# Side-chain swaps in a nanobody against a bacterial BLUF domain-containing protein

The target, a BLUF domain-containing protein: MHHIIYLSLAVKPFTSEQLEKLLAVARRRNTELAITGILFYGNERFLQVLEGEEEAVRAVYASIKRDPRHQNIITYANKPITQRAFTLP

The starting nanobody, numbered sequentially rather than by an antibody scheme: QVQLQESGGGLVQPGGSLRLSCAASGTSSRQLLMGWYRQAPGKERELVASILFFGNTHYAESVEGRFTISRDNVKNTLYLQMNSLKPEDTAMYYCRDEMTDSWGQGTQVTVSS

The predicted pose of the binder on its target:
Amino acid sequence: MHHIIYLSLAVKPFTSEQLEKLLAVARRRNTELAITGILFYGNERFLQVLEGEEEAVRAVYASIKRDPRHQNIITYANKPITQRAFTLP
Amino acid sequence: QVQLQESGGGLVQPGGSLRLSCAASGTSSRQLLMGWYRQAPGKERELVASILFFGNTHYAESVEGRFTISRDNVKNTLYLQMNSLKPEDTAMYYCRDEMTDSWGQGTQVTVSS
């Protein structure tokens, strides 16, 4: 079991509608990969926790880092964990 | 709306220590990501350290090993322990709630030889 926690800056502010679409896509992907966590958005910042198998979490994070809709990524954690803290994808 | 108030700044000799505090009020919501910033005269404001509600931290390279950020989630108070202070640490220090873009008014730290 592995987790990644990161912060990033949105290139442009997200509307509520854009955030709903982002969440829908992310939840489908995360469910398929058995990834759980949480995503916060405020002040043009994303803060996200990803929990799951190391290869899956690392692959999703690599895809997240390539996404041109945000920048200035700070990784707060990228390490093994003993158990999940979140139950939802 | 969260209101932030810094305290603990002052004048200190090189090699000395100070502990800054930032009290948060005006909301019962927990602050997800808090940061300490500093601004020296003629320079841009820069991130010094940040801490998640979950306890994870990030430090600017220039202060890592000398400064320690911490928080008390019961008191809604953010701390910055500054050790081995250098003249280049002289700045106005601000706390910030990153997710709401709320700033304190700052506390001055002066390290003079």

All structures and outcomes here are model predictions, untested by experiment.

## Serine in place of Thr57

The first candidate puts serine in place of the binder's Thr57, a CDR2 residue that only grazes target Tyr76. The predicted outcome is a loss of affinity relative to the starting design, which remains the incumbent. Ser57 makes no lasting contact. So little changes at the interface that the contacts hardly explain the loss.

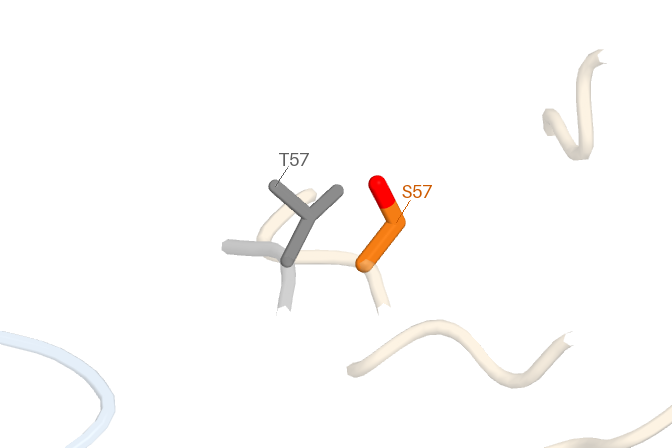
Serine in place of Thr57, with no target residue near enough to draw; close-ups show old side chains in gray, new ones in orange and target residues in blue. Dashes in these pictures mark polar contacts in a single prediction; the discussion ignores those that don't recur across predictions.

## Tyrosine in place of Phe54

In CDR2, the binder's Phe54 rests against target Phe86. With tyrosine here, we'd expect stronger binding than the incumbent's, and the swap is carried forward. Tyr54 reaches target Val49 and Ala85 as well as Phe86. The pose also shifts: binder Leu33 trades target Leu7 for Leu47, and binder Leu52 trades Tyr76 for Ile5. The gain may owe as much to this reseating as to the ring's wider reach.

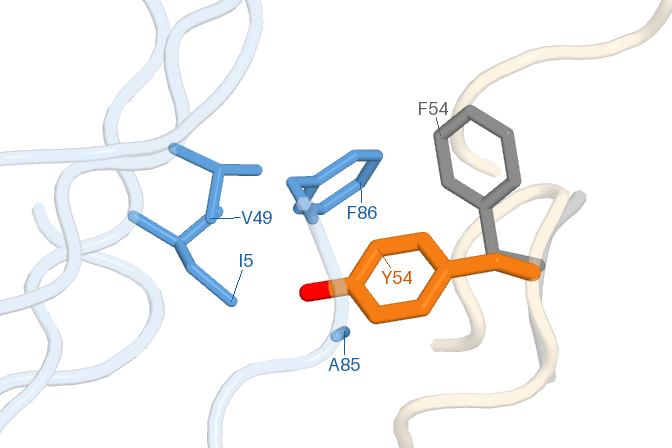
Tyrosine in place of Phe54 near target Val49, Ala85 and Phe86, with the old binder laid onto the new pose.

## Glutamate in place of His58

The binder's His58, also in CDR2, hydrogen-bonds to the backbone of target Tyr76. The glutamate candidate looks like a better binder in the model and becomes the incumbent. Glu58 hydrogen-bonds to target His3, lies against Ala77 and forms a salt bridge with Lys79. A carboxylate probably suits this spot because it offers the lysine a complementary charge.

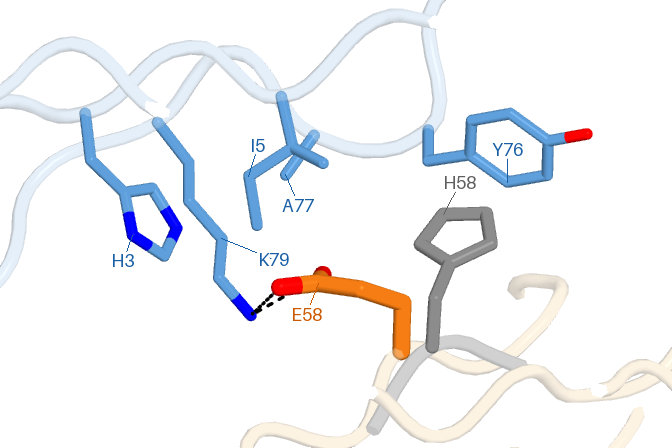
Glutamate in place of His58, with target His3, Tyr76, Ala77 and Lys79.

## Methionine in place of Thr100

In CDR3, the binder's Thr100 just brushes target Asn43. The predicted effect of methionine is that binding gets neither stronger nor weaker, so threonine stays. Met100 is equally marginal, suggesting that the longer side chain finds nothing to bury itself against.

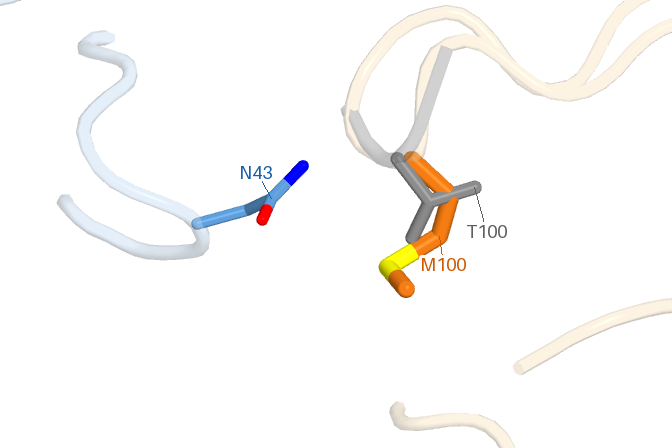
Methionine in place of Thr100, beside target Asn43.

## Asparagine in place of Tyr54

This candidate puts asparagine in place of the binder's Tyr54, which covers target Val49, Ala85 and Phe86. The prediction is essentially no change in affinity, and tyrosine is retained. Asn54 only skims Ala85 and Phe86, while binder Leu52 moves from target Ile5 to Leu47. The contacts don't explain this tolerance, but it cautions against crediting tyrosine's earlier gain to packing alone.

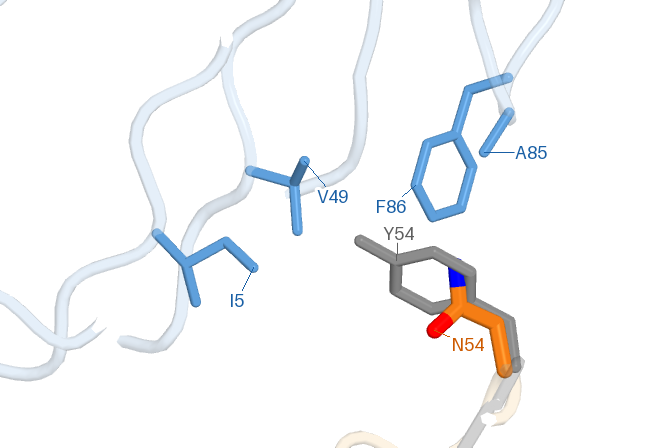
Asparagine in place of Tyr54, with target Val49, Ala85 and Phe86.

## Alanine, methionine and glutamate in place of Leu32, Leu52 and Met99

These binder residues span all three CDRs: Leu32 touches target Phe40 and Leu47, Leu52 touches Ile5, and Met99 lies across Leu7, Gly42, Arg45 and Leu47. For the triple swap, we'd expect much weaker binding than the incumbent's, and it is dropped.

The nanobody takes a different pose, with Ala32 against target Arg58 and Ala59, Met52 against target Leu33 and Ala59, and Glu99 salt-bridged to Arg58. Losing hydrophobic bulk plausibly undermines the original site, though no single swap can be blamed.

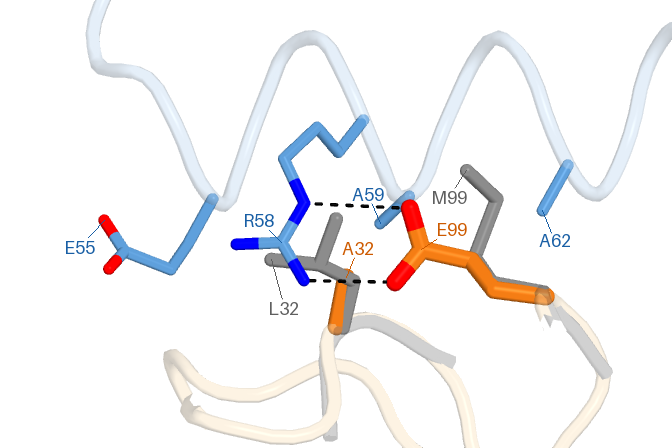
Glutamate in place of Met99 and alanine in place of Leu32 near target Arg58 and Ala59, with the old binder laid onto the new pose.

## Leucine, arginine and leucine in place of Phe53, Tyr54 and Arg96

In CDR2, binder Phe53 nestles against target Ile38, Phe40 and Phe86, and Tyr54 against Val49, Ala85 and Phe86. Arg96, in CDR3, grazes target Ile74. The candidate looks like a far worse binder in the model and is set aside. No reliable pose emerges. Removing both rings and bringing a charge to a nonpolar patch could be responsible, but the swaps aren't separated here.

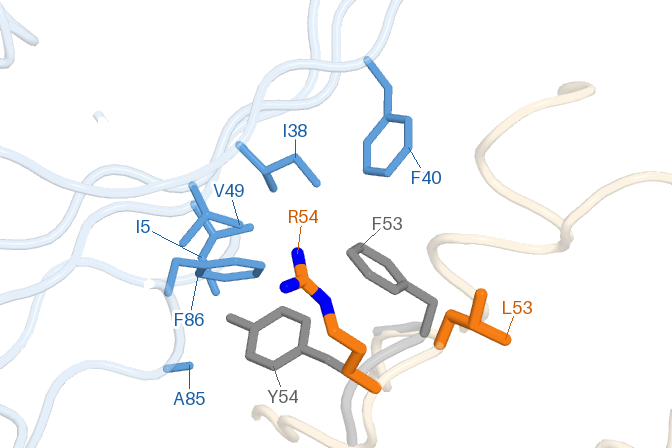
Arginine in place of Tyr54 and leucine in place of Phe53, laid onto the earlier pose near target Ile38, Phe40, Val49 and Phe86.

## Isoleucine, threonine and tryptophan in place of Leu33, Asn56 and Glu58

Binder Leu33, in CDR1, contacts target Leu47 and Tyr76. Asn56 skims His3 and Ile5, and Glu58 engages His3, Ala77 and Lys79. The predicted effect of these swaps is that binding gets much weaker, so the incumbent stands. Ile33 and Thr56 keep their predecessors' partners, whereas Trp58 merely leans on target Tyr76. The lost salt bridge and hydrogen bond are natural suspects, although the other swaps may contribute.

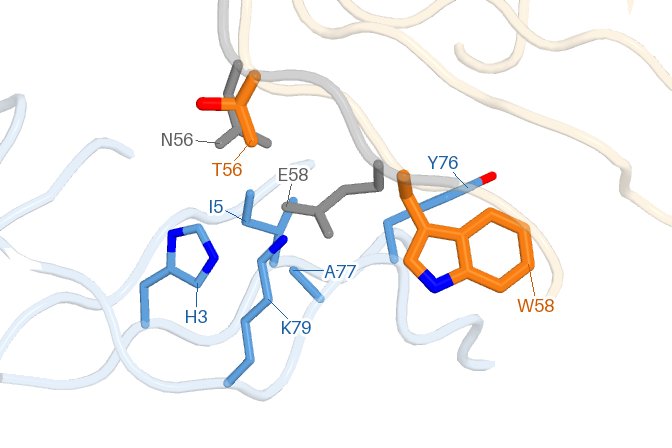
Tryptophan in place of Glu58 and threonine in place of Asn56, with target His3, Ile5, Tyr76 and Lys79.

## Aspartate in place of Leu32

The binder's Leu32 sits against target Phe40 and Leu47. With aspartate, the predicted outcome is a loss of affinity, and leucine stays. Asp32 still meets Phe40 but no longer reaches Leu47. A carboxylate is costly to strip of water, and these hydrocarbon neighbours presumably offer little in return.

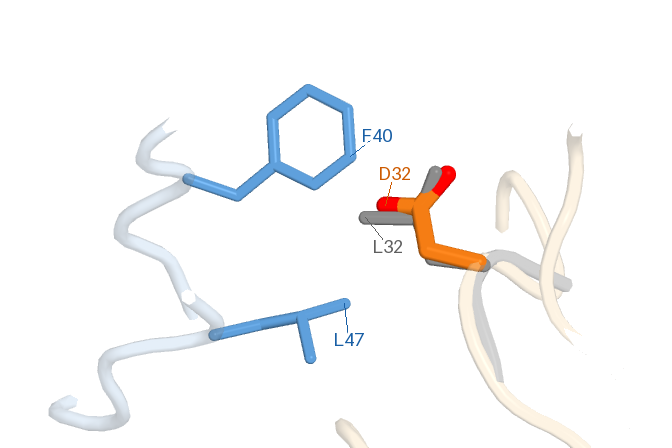
Aspartate in place of Leu32, with target Phe40 and Leu47.

## Tyrosine in place of Met99

The binder's Met99 extends from CDR3 across target Leu7, Gly42, Arg45 and Leu47. For the tyrosine candidate, we'd expect far weaker binding, so the incumbent is unchanged. Tyr99 keeps Gly42 and Leu47 and even hydrogen-bonds to the Gly42 backbone, but it loses Leu7 and Arg45, and the pose shifts. A rigid ring probably cannot follow this surface as flexible methionine does.

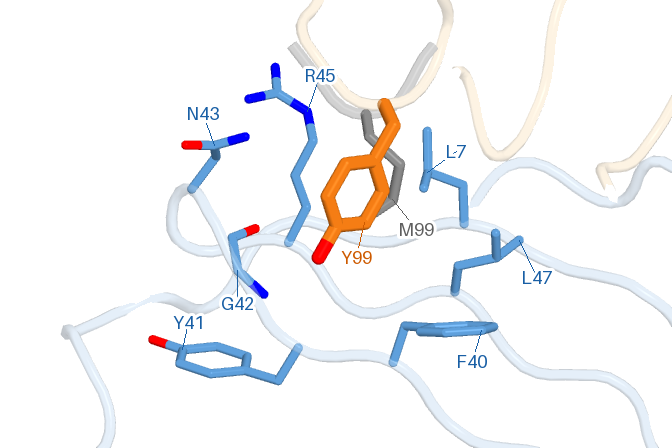
Tyrosine in place of Met99, with target Leu7, Gly42, Arg45 and Leu47.

## Valine in place of Phe53

The binder's Phe53 meets a hydrophobic cluster formed by target Ile38, Phe40 and Phe86. The valine candidate looks like a much worse binder in the prediction and is not kept. Val53 has no persistent contact with the target. It is nonpolar, but apparently too short to reach the cluster.

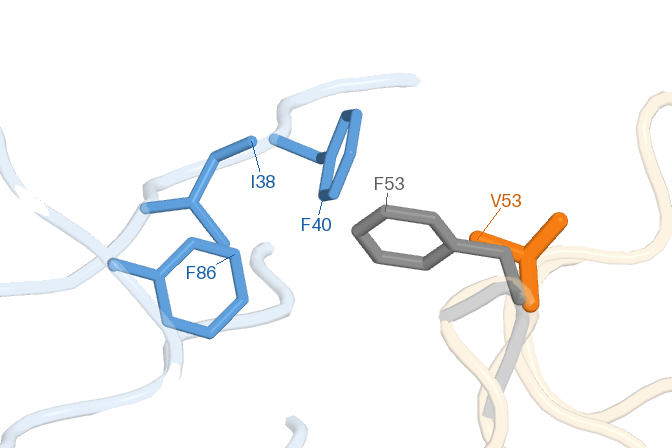
Valine in place of Phe53, with target Ile38, Phe40 and Phe86.

## Glycine, methionine and leucine in place of Leu52, Tyr54 and Glu58

All three swaps fall in the binder's CDR2, where Leu52 touches target Ile5, Tyr54 touches Val49, Ala85 and Phe86, and Glu58 engages His3, Ala77 and Lys79. The predicted effect is that binding gets far weaker, and the incumbent holds. The model cannot place this candidate with confidence. Deleting a side chain, loosening the backbone and removing a charge together may be too much for the loop.

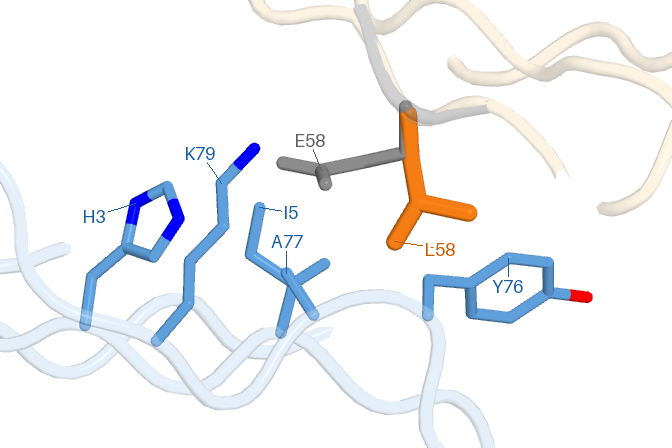
Leucine in place of Glu58, laid onto the earlier pose near target His3, Ala77 and Lys79.

## Leucine in place of Phe53

Here leucine alone replaces the binder's Phe53, the ring against target Ile38, Phe40 and Phe86. The predicted outcome is a large loss of affinity, so phenylalanine stays. Leu53 fails to hold any contact, and neighbouring Tyr54 gains target Phe40 while giving up Val49 and Ala85. Taken with valine, this suggests that hydrophobicity is not enough: the site seems to need the ring's reach and flat face.

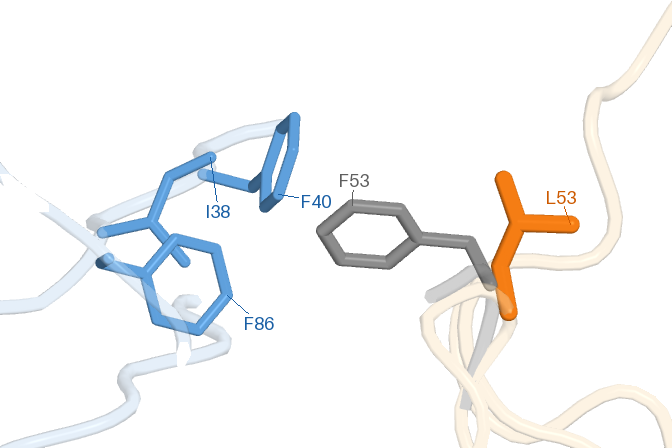
Leucine in place of Phe53, with target Ile38, Phe40 and Phe86.

## Isoleucine in place of Tyr54

This candidate puts isoleucine in place of the binder's Tyr54, which spans target Val49, Ala85 and Phe86. We'd expect weaker binding than the incumbent's, and the swap is dropped. Ile54 retains only Phe86, and binder Met99 loses target Gly42. Since asparagine is tolerated with even less contact, lost packing is an incomplete explanation. Tyrosine and asparagine both have polar tips, which this position may prefer.

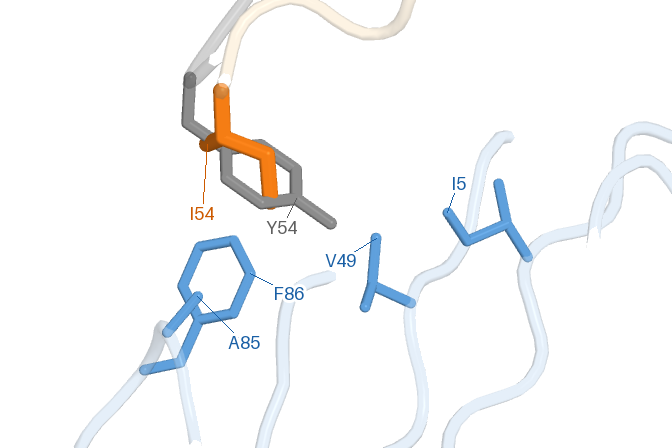
Isoleucine in place of Tyr54, with target Val49, Ala85 and Phe86.

## Leucine in place of Glu98

In CDR3, the binder's Glu98 lies against target Tyr76 and hydrogen-bonds to it. The leucine candidate looks like a worse binder in the model, so glutamate remains. Leu98 touches target Leu7 and Tyr76 without the hydrogen bond, and binder Met99 slips off Gly42. A bulky nonpolar group here may disturb the seating of the loop.

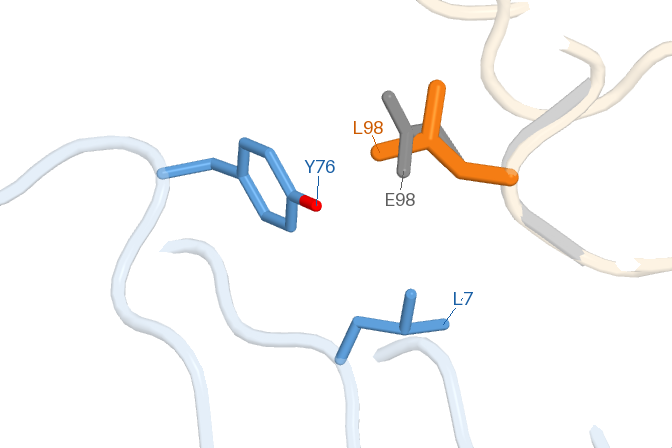
Leucine in place of Glu98, with target Leu7 and Tyr76.

## Asparagine in place of Glu98

Next, asparagine replaces the binder's Glu98, again testing its hydrogen bond and packing with target Tyr76. The predicted effect is that binding stays about level, and the incumbent is kept. Asn98 preserves the hydrogen bond, binder Tyr37 adds its own to Tyr76, and binder Leu32 loses target Leu47. The negative charge at position 98 appears dispensable.

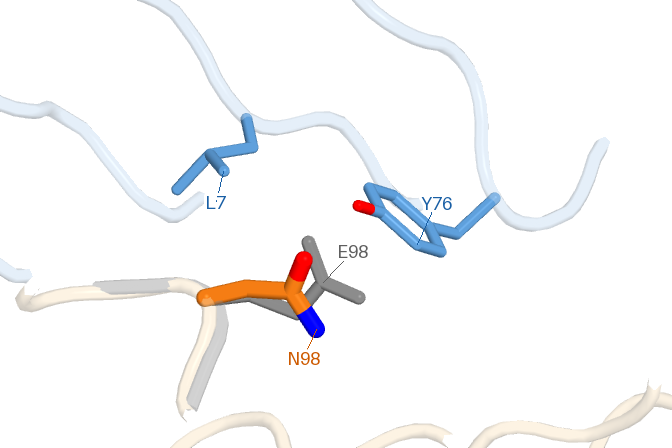
Asparagine in place of Glu98, with target Leu7 and Tyr76.

## Isoleucine, tyrosine and alanine in place of Ser50, Asn56 and Glu98

In CDR2, binder Ser50 scarcely meets target Tyr76, and Asn56 only skims His3 and Ile5. In CDR3, Glu98 hydrogen-bonds to Tyr76. The predicted outcome is a gain of affinity, and all three swaps pass into the new incumbent.

Ile50 now presses against target Tyr76. Tyr56 lies over His3 and Ile5 and hydrogen-bonds to His3 and Lys79, while Ala98 just brushes Leu7, Arg45 and Tyr76. Filling out the marginal CDR2 positions plausibly outweighs the lost hydrogen bond at 98, but the credit belongs to the set.

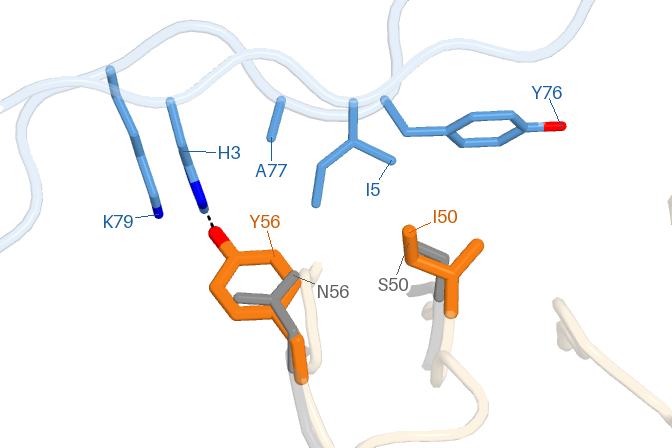
Tyrosine in place of Asn56 and isoleucine in place of Ser50, with target His3, Ile5, Tyr76 and Lys79.

## Histidine, glutamate and tyrosine in place of Glu58, Ala98 and Thr100

Binder Glu58 touches target Ala77 and pairs with Lys79. Ala98 sits lightly by Leu7, Arg45 and Tyr76, and Thr100 grazes Asn43. For this candidate, we'd expect much weaker binding than the incumbent's, and none of the swaps is kept.

Glu98 regains its hydrogen bond to target Tyr76 and Tyr100 rests on Asn43, but His58 only grazes Tyr76, and binder Tyr56 loses its hydrogen bond to His3. The missing salt bridge is a likely contributor, consistent with the earlier single swap at 58.

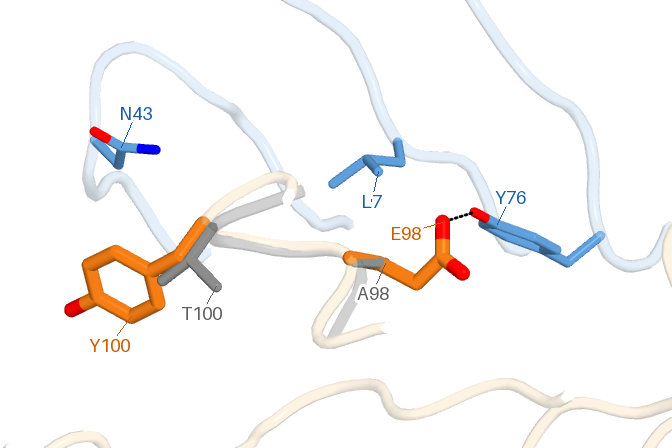
Glutamate in place of Ala98 and tyrosine in place of Thr100, with target Leu7, Asn43 and Tyr76.

## Serine, asparagine and glutamate in place of Ile50, Glu58 and Ala98

Binder Ile50 contacts target Tyr76, Glu58 contacts Ala77 and Lys79, and Ala98 lies at the fringe of Leu7, Arg45 and Tyr76. The candidate looks like a worse binder in the model, so the incumbent stays.

Ser50 still touches target Tyr76, Asn58 hydrogen-bonds to its backbone, and Glu98 hydrogen-bonds to it too. Binder Asp101 also gains a salt bridge with target Arg45. These additions apparently fail to offset the smaller side chain at 50 and the lost pairing with Lys79, though the swaps cannot be weighed individually.

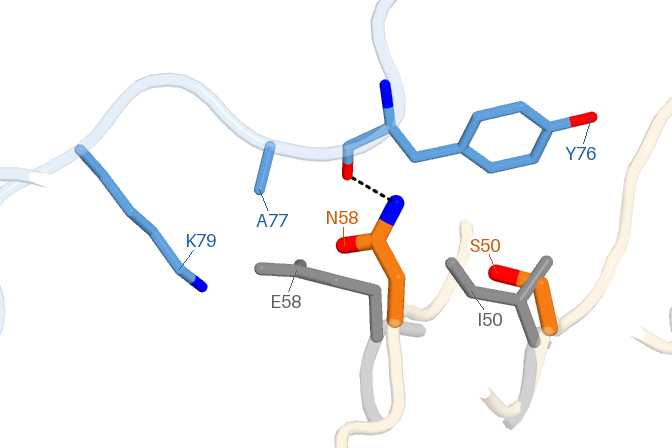
Asparagine in place of Glu58 and serine in place of Ile50, with target Tyr76, Ala77 and Lys79.

## What this target wants from a binder

The best design overall carries Ile50, Tyr54, Tyr56, Glu58 and Ala98: QVQLQESGGGLVQPGGSLRLSCAASGTSSRQLLMGWYRQAPGKERELVAIILFYGYTEYAESVEGRFTISRDNVKNTLYLQMNSLKPEDTAMYYCRDAMTDSWGQGTQVTVSS

It is predicted to bind far better than the starting nanobody, with a confidently modelled interface.

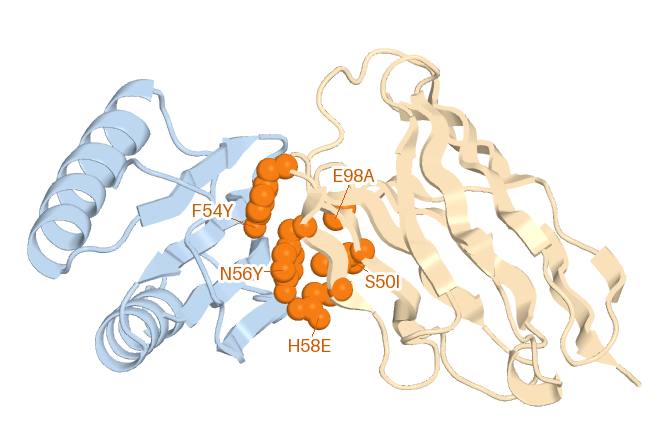
The final complex, with the target in pale blue, the binder in pale orange and the side chains that differ from the start as orange spheres.

The predictions favor a hydrophobic core of contacts on the target's strands. The binder wants an aromatic ring at 53 against target Ile38, Phe40 and Phe86, flexible methionine at 99 by Gly42, Arg45 and Leu47, and leucine at 32 against Phe40 and Leu47. Binder Leu52 covers target Ile5, while target Tyr76 is surrounded by binder Leu33, Ile50 and framework Leu47 and hydrogen-bonds with Arg96.

At the polar edge, they favor glutamate at binder position 58, paired with target Lys79. Tyr56 joins it there, although its benefit is seen only together with Ile50 and Ala98. Position 54 does well with tyrosine or asparagine, position 98 accepts polar residues or, in that combination, alanine, and position 100 takes threonine or methionine equally.

They argue against smaller aliphatic residues at 53, tyrosine at 99, aspartate at 32, isoleucine at 54, leucine at 98, serine at 57, and giving up the carboxylate at 58.